# Tuning a nanobody against the strand face of Cas2

A phenylalanine on a β-strand of bacterial Cas2, the CRISPR-associated endoribonuclease, marked the middle of this site, offering a nanobody both its ring and its backbone. No affinities were measured here: every structure and outcome is a computed prediction.

Target sequence: MDVFVVVTYDIADRARRAEVSSELENYGMRVQRSVFECYLDPDQIDALKESLFAMIDDSADNVRFYFLCRKDRARVSIEGVKLIYRDEDYFMI

Starting nanobody: QVQLVESGGGSVQAGGSLRLSCAASGQTFIGLTMGWFRQAPGKEREGVAALDGFFKRTYYADSVKGRFTVSLDNAKNTVYLQMNSLKPEDTALYYCAAALAAILGGLRPESYDYWGQGTQVTVSA

Structure prediction before any mutation:
């Protein structure tokens, strides 16, 4: 069962940033410079998480995963993922 | 939407222990990332410990590994920081923070959306 996942990152090191971007292209589509939209099942989420964790410097880098329901896809491009995530009870979906 | 209230700070002699608490209200901790940060006078805010509920990972700054433990009580919506073997260098204002996302790299303050007011910890020699 696929989950709509938005992945954002803030990575200053050019090499690590390129590596993370390249990996994310295997899972989803770039929709902004540092933002990918993915449709992933739980096994793919776990694999992506482990792969990205191995690539980043956890003291310098930031990778955020937003787990969203499919009906919010259009809202993400219009309102931004942070606005949607501020809605009450979003994590209960 | 999320309010964070820290408690448990105070004064202790070096070698002592303190347990900080951070109570969250507004939303449950399910899927939240929680972090502890500190800021000493004249220094930048730094990450101390973090716990990510989505990926079930914990992060610790090198300076506190083996001495500090972050934990979560879901029933009370409370995250704890157990601080053992305290040193004068641990003296700081300690902040609880929360993010409404799963985060790889949880010790960066820029990653967090909500912040508590802070609780002072003072460790005398």
């Amino acid at each position: 069962m696929d989950v709509f996942v938005v992945v954002t990152y803030d990575i200053a090191d050019r090499a690590r940033r390129a590596e993370v971007s390249s990996e994310l292209e295997n899972y989803g589509m770039r929709v902004q410079r540092s933002v990918f939209e993915c449709y992933l099942d739980p096994d793919q989420i776990d694999a992506l998480k482990e792969s990205l964790f191995a690539m980043i410097d956890d003291s310098a880098d930031n990778v955020r995963f937003y787990f969203l329901c499919r009906k919010d896809r259009a809202r993400v491009s219009i309102e931004g993922v942070k606005l949607i995530y501020r809605d009450e009870d979003y994590f209960m979906i | 939407q999320v309010q964070l209230v820290e408690s448990g700070g105070g004064s202790v002699q070096a070698g002592g222990s303190l347990r900080l608490s951070c109570a969250a209200s507004g939303q449950t901790f399910i899927g939240l990332t929680m972090g502890w940060f500190r800021q000493a006078p004249g220094k930048e805010r730094e990450g101390v410990a973090a716990l990510d509920g989505f990926f079930k990972r914990t992060y610790y700054a090198d300076s506190v590994k083996g001495r500090f433990t972050v934990s979560l009580d879901n029933a009370k919506n409370t995250v704890y920081l157990q601080m053992n073997s305290l040193k004068p260098e641990d003296t700081a204002l300690y902040y609880c923070a929360a993010a409404l996302a799963a985060i790889l790299g949880g010790l960066r303050p820029e990653s967090y959306d909500y912040w508590g007011q802070g609780t002072q910890v003072t460790v005398s020699a």

Numbering is sequential along each chain, not by an antibody scheme, and all mutations are in the nanobody. That central Cas2 residue was Phe65. Nanobody Phe55 rested against it, while Ala102 and Leu104 in CDR3 made backbone hydrogen bonds to its strand. Each variant was compared with the baseline, the best design up to then.

## The rim and the CDR2 aromatics

G31N replaced a CDR1 glycine that grazed Cas2 Phe91. The modelled interface improved, and this became the baseline. Asn31 held no steady contact, but nanobody Glu110 and Tyr112 gained backbone hydrogen bonds to target Lys82, so the benefit was probably indirect.

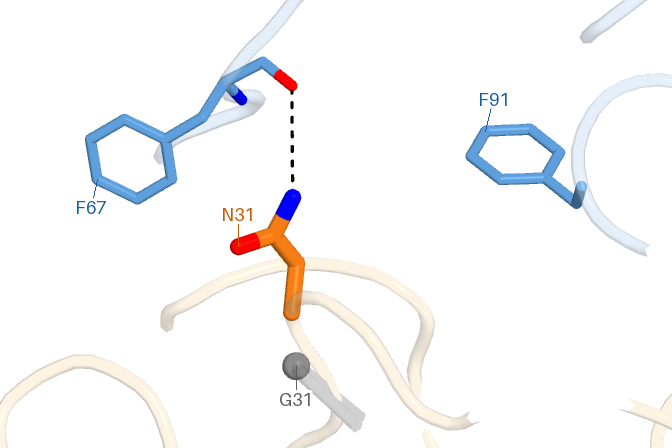
G31N near Cas2 Phe67 and Phe91, with the old side chain gray, the new one orange and target residues blue. These views use one predicted model apiece and draw its polar contacts as dashes; the text follows the consensus of the predictions, so the two can differ.

F55Y+Y59L changed two CDR2 aromatics: Phe55 lay against target Lys49, Phe65 and Phe67, and Tyr59 against target Phe53 and Asp58. The pair was predicted to destabilize the complex severely, leaving no reliable pose. A hydroxyl in a greasy patch or the loss of a ring could have been responsible.

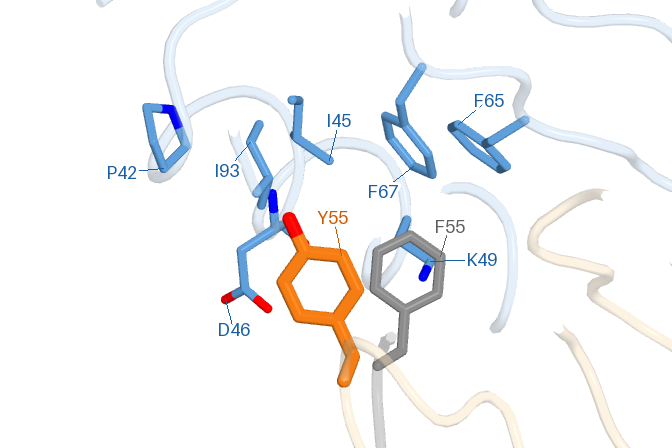
F55Y with Cas2 Ile45, Lys49, Phe65 and Phe67.

G26A+L107G altered a CDR1 glycine with no steady contact and a CDR3 leucine that brushed target Asp58. The modelled interface was essentially unchanged, and the baseline stayed. Gly107 still brushed Asp58, suggesting that the leucine side chain had contributed little, although nanobody Tyr59 lost its packing on target Phe53.

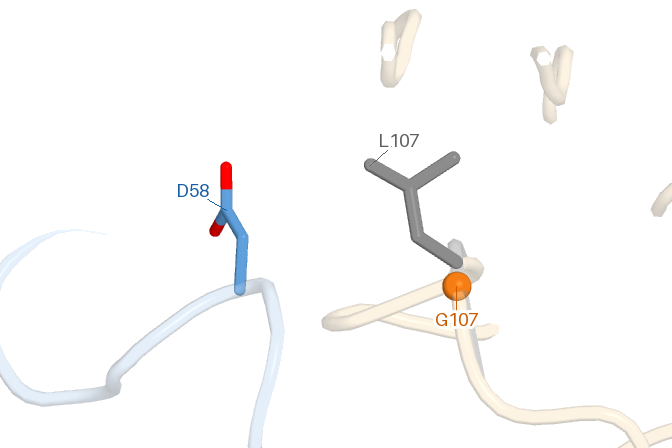
L107G beside Cas2 Asp58.

F29Q+G106S replaced a CDR1 phenylalanine that made no lasting contact and a CDR3 glycine that grazed target Asp58. This was predicted to stabilize the complex, and both mutations were kept. Neither new residue engaged Cas2 steadily, but nanobody Arg57 no longer sat close to target Lys49. Relief of that charge repulsion may have helped.

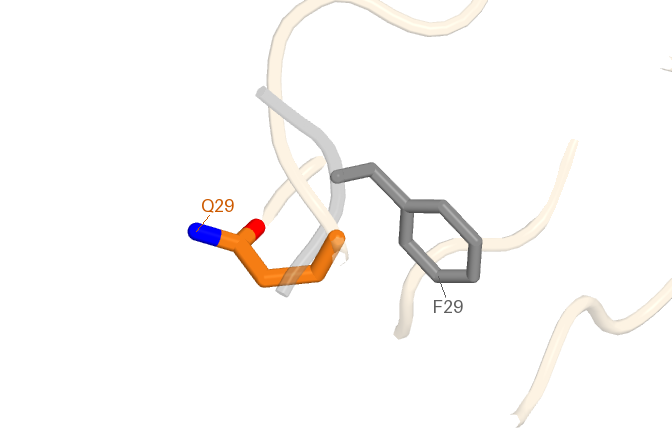
F29Q, with no Cas2 residue near enough to draw.

F54V shrank a CDR2 ring that rested on target Phe67. The modelled interface deteriorated sharply. Valine still reached Phe67 and also touched target Ile93, so the contacts alone did not explain the loss. Presumably a short, branched side chain could not match the ring's broad surface.

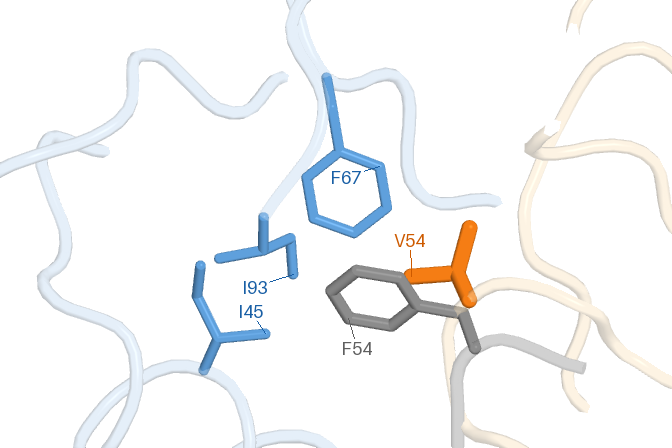
F54V with Cas2 Ile45, Phe67 and Ile93.

## CDR3 along the strand, and the flanking loops

Q27H+I103G changed two lightly engaged residues: CDR1 Gln27 near target Asp89, and CDR3 Ile103 near target Asn62, Val63 and Arg64. A large destabilization was predicted. His27 had no steady contact, Gly103 only skimmed Val63, and the pose shifted, taking nanobody Phe55 and Ala102 off target Phe67. Glycine may have loosened the segment that paired with the strand, though it was not tested alone.

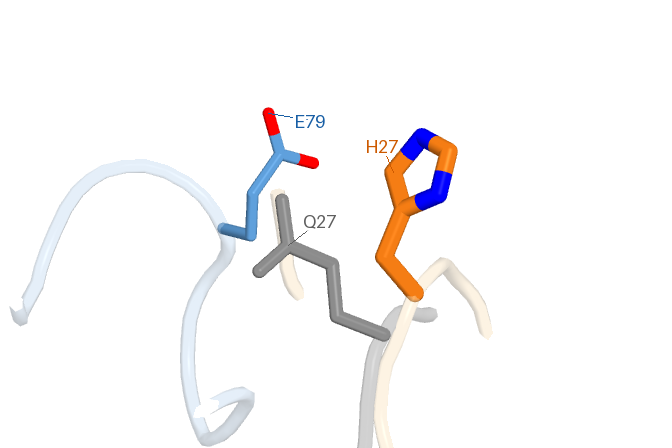
Q27H with Cas2 Glu79, the old binder overlaid on the new pose.

L100F+A102L enlarged two CDR3 residues. Leu100 had lightly touched target Tyr66, Phe91 and Met92, while Ala102 bonded to the Phe65 backbone and packed on Phe67. The modelled interface deteriorated badly. Phe100 gained packing and a backbone hydrogen bond at target Tyr85, and Leu102 kept its bond while covering target Lys49, Phe65 and Phe67. Nanobody Phe55 lost both of those rings, however, so leucine probably crowded out its own neighbour.

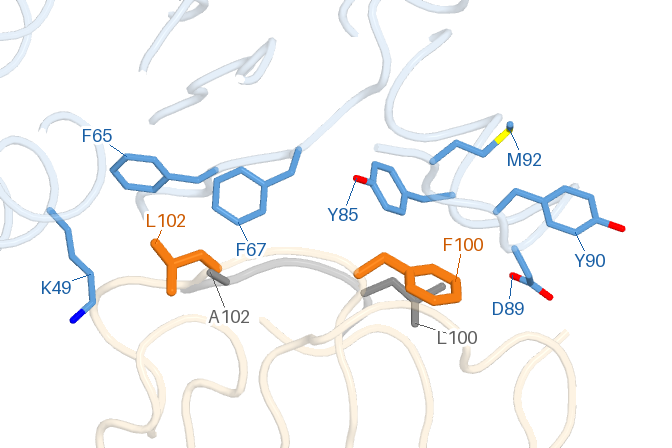
L100F and A102L with Cas2 Lys49, Phe65, Phe67 and Tyr85.

F55W enlarged the CDR2 ring lying on target Lys49, Phe65 and Phe67. It was predicted to destabilize the complex. Tryptophan kept Lys49 and Phe65 but traded Phe67 for Phe53, while nanobody Ala102 and Leu104 lost packing on target Phe67 and Leu52, respectively. The indole seemed too large to fit without disturbing CDR3.

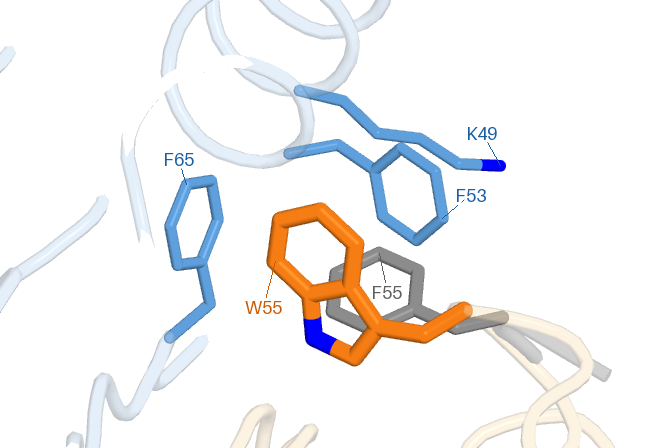
F55W with Cas2 Lys49, Phe53 and Phe65, the old binder overlaid on the new pose.

A102S added a hydroxyl to the CDR3 alanine that bonded to target Phe65 and packed on Phe67. The modelled interface deteriorated. Serine preserved both contacts and hydrogen-bonded to target Lys49, but nanobody Phe55 came off Phe65. The new polar bond apparently did not repay the disturbance to this hydrophobic cluster.

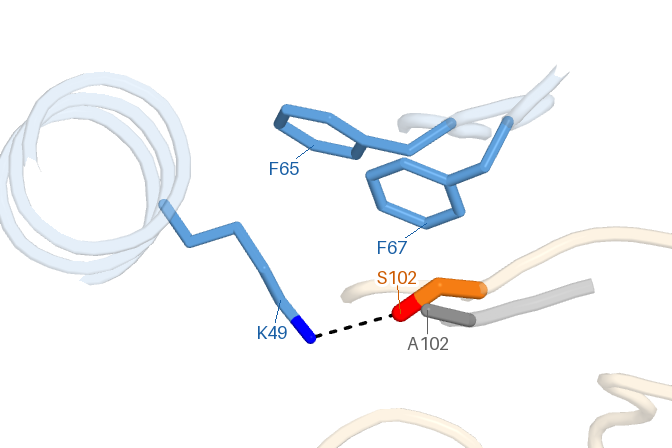
A102S with Cas2 Lys49, Phe65 and Phe67.

N31G+S106A restored glycine in CDR1, where Asn31 now grazed target Met92, and replaced CDR3 Ser106, which had no steady partner. Destabilization was predicted. Gly31 held no contact and Ala106 only brushed target Asp58, which explained little, although the result agreed with the earlier gain from Asn31.

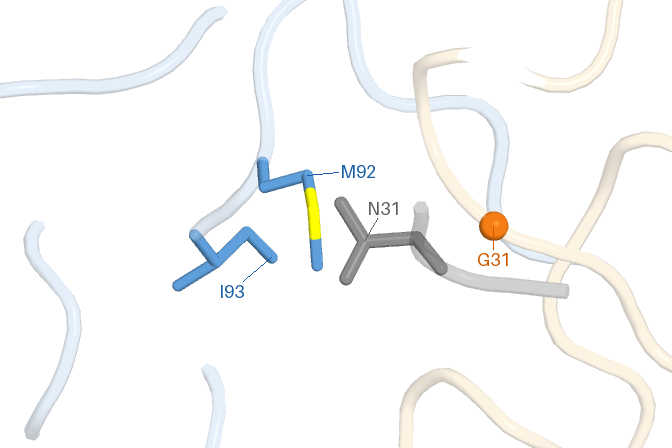
N31G near Cas2 Met92 and Ile93.

N31Y+A101W put aromatics in place of Asn31, at the edge of target Met92, and CDR3 Ala101, which sat against target Arg64 and Tyr66. The modelled interface deteriorated so much that no dependable pose emerged. Tryptophan plausibly overfilled the space by the strand, but the tyrosine could also have contributed.

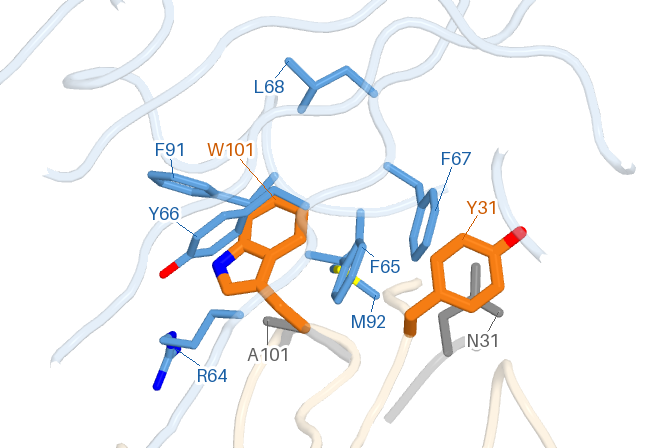
A101W and N31Y overlaid on the earlier pose, with Cas2 Arg64, Tyr66, Phe91 and Met92.

F55G+L104F removed the CDR2 ring from target Lys49, Phe65 and Phe67 and enlarged CDR3 Leu104, which nestled among target Leu52, Phe53, Val63 and Phe65 and bonded to the Val63 backbone. The complex was predicted to be strongly destabilized, with no convincing pose. A cavity at one position or crowding at the other could account for that.

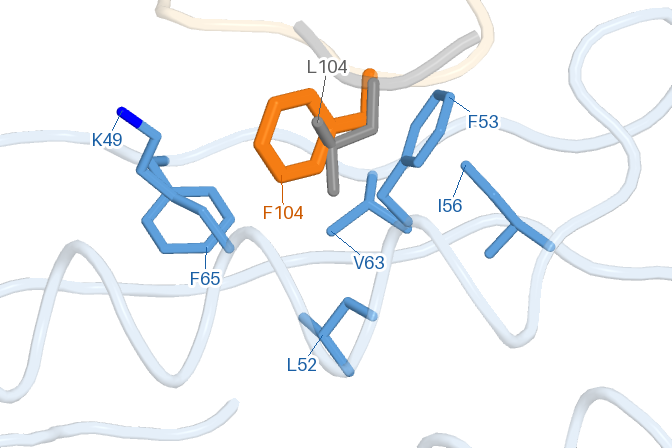
L104F among Cas2 Leu52, Phe53, Ile56, Val63 and Phe65.

## The charged patch and its surroundings

D52S+S111D changed CDR2 Asp52, which lacked a steady contact, and CDR3 Ser111, which made a backbone hydrogen bond with target Arg64. The modelled interface improved, giving a new baseline. Asp111 formed a salt bridge with Arg64 and a hydrogen bond with target Asn62, while Ser52 stayed unengaged. The pose shifted: nanobody Leu32 took over target Phe67 from Phe55 and Ala102, and Phe54 gained target Lys49. Charge pairing was the likeliest benefit, though neither mutation was isolated.

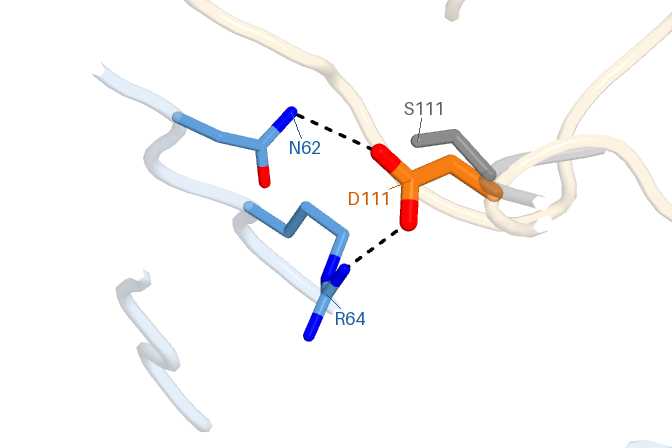
S111D with Cas2 Asn62 and Arg64, the old binder overlaid on the new pose.

T28M+A101L replaced a CDR1 threonine with no steady contact and the CDR3 alanine against target Arg64 and Tyr66. Severe destabilization was predicted, and no trustworthy pose remained. Both variants that enlarged Ala101 ended this way, suggesting a tight space, although each carried another mutation.

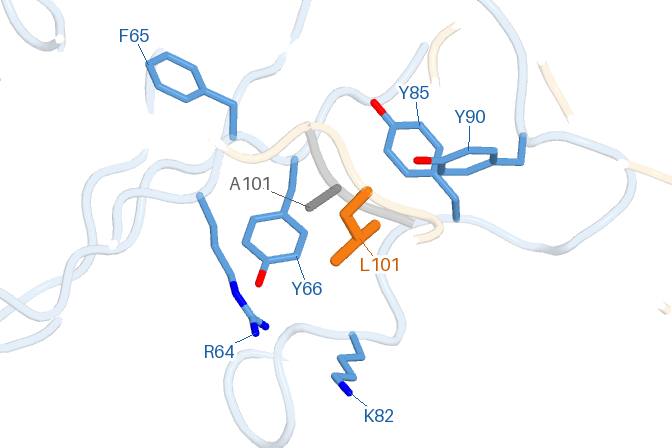
A101L with Cas2 Arg64, Tyr66, Lys82 and Tyr85.

R108P removed a CDR3 arginine that formed a salt bridge with target Asp10 and packed on Asn62, while lying near the like-charged Arg64. The modelled interface deteriorated. Proline only grazed Asn62, and nanobody Ala101 and Leu104 each lost some packing. The salt bridge probably outweighed the repulsion, though proline may also have distorted the loop.

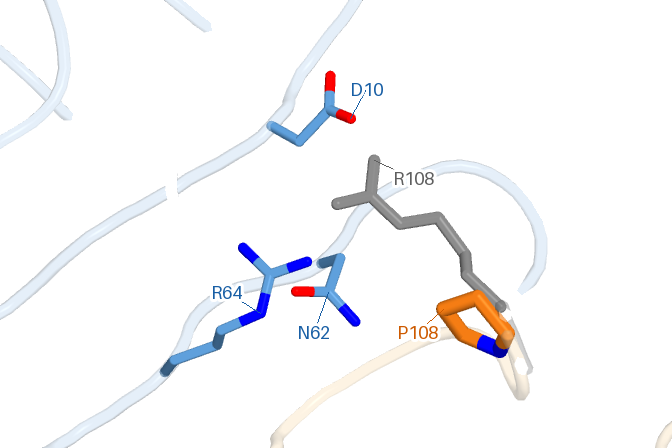
R108P with Cas2 Asp10, Asn62 and Arg64.

M34V changed a CDR1 methionine with no lasting target contact. Predicted stability was about the same, so it was not kept. Valine reached target Ile93 while nanobody Leu32 lost target Phe67, perhaps an even trade.

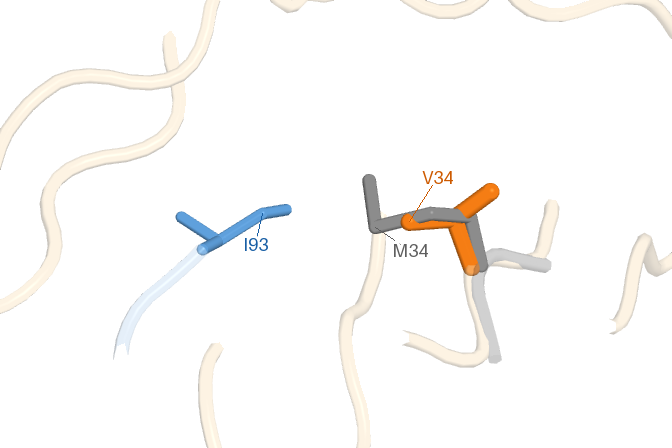
M34V beside Cas2 Ile93.

R57P+R108T removed two arginines, one in CDR2 resting on target Phe53 and the other in CDR3 paired with target Asp10. The modelled interface deteriorated greatly. Neither replacement held a contact, the pose moved, and nanobody Leu32, Phe54 and Phe55 each lost an aromatic partner. A proline disrupting CDR2 may have compounded the missing salt bridge.

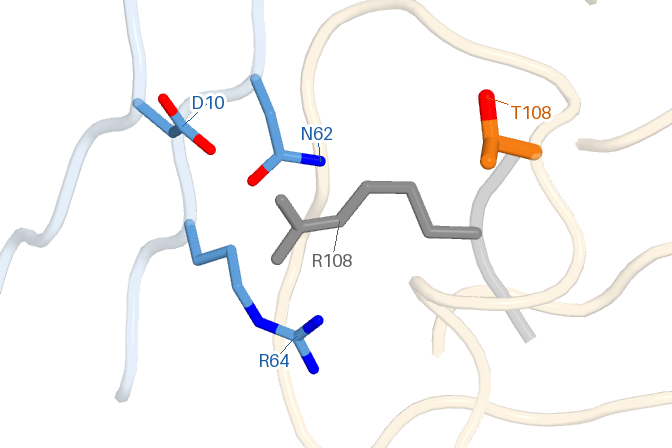
R108T with Cas2 Asp10, Asn62 and Arg64.

## What the site wants

The best design carried F29Q+G31N+D52S+G106S+S111D. Its modelled interface was confidently predicted and greatly improved over the start.

Final nanobody: QVQLVESGGGSVQAGGSLRLSCAASGQTQINLTMGWFRQAPGKEREGVAALSGFFKRTYYADSVKGRFTVSLDNAKNTVYLQMNSLKPEDTALYYCAAALAAILGSLRPEDYDYWGQGTQVTVSA

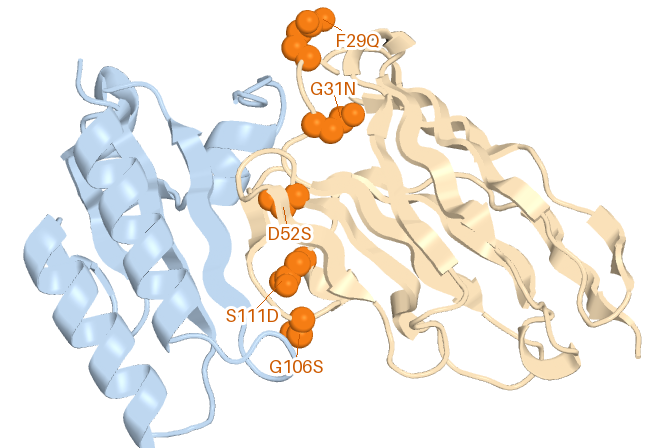
The final complex, with Cas2 pale blue, the nanobody pale orange and side chains that differ from the start as orange spheres.

The predictions favored a closely fitted hydrophobic core: phenylalanines at nanobody positions 54 and 55 over target Lys49, Phe53, Phe65 and Phe67, and Leu104 against target Leu52, Phe53 and Ile56. They also favored backbone pairing from nanobody positions 102 and 104 to target Phe65 and Val63, with small, nonpolar alanines at 101 and 102. The evidence for Ala101 and Leu104 came only from paired mutations.

Around that core, the models preferred complementary charges, with nanobody Arg108 facing target Asp10, Asp111 facing Arg64, and the untested Asp113 facing Lys82. Polar residues at nanobody positions 29, 31 and 106 accompanied gains at the rim.

The predictions argued against shrinking Phe54, enlarging Phe55, adding bulk or polarity beside the strand, and removing Arg108. Extra contacts were a poor guide when they displaced a neighbour that already fitted.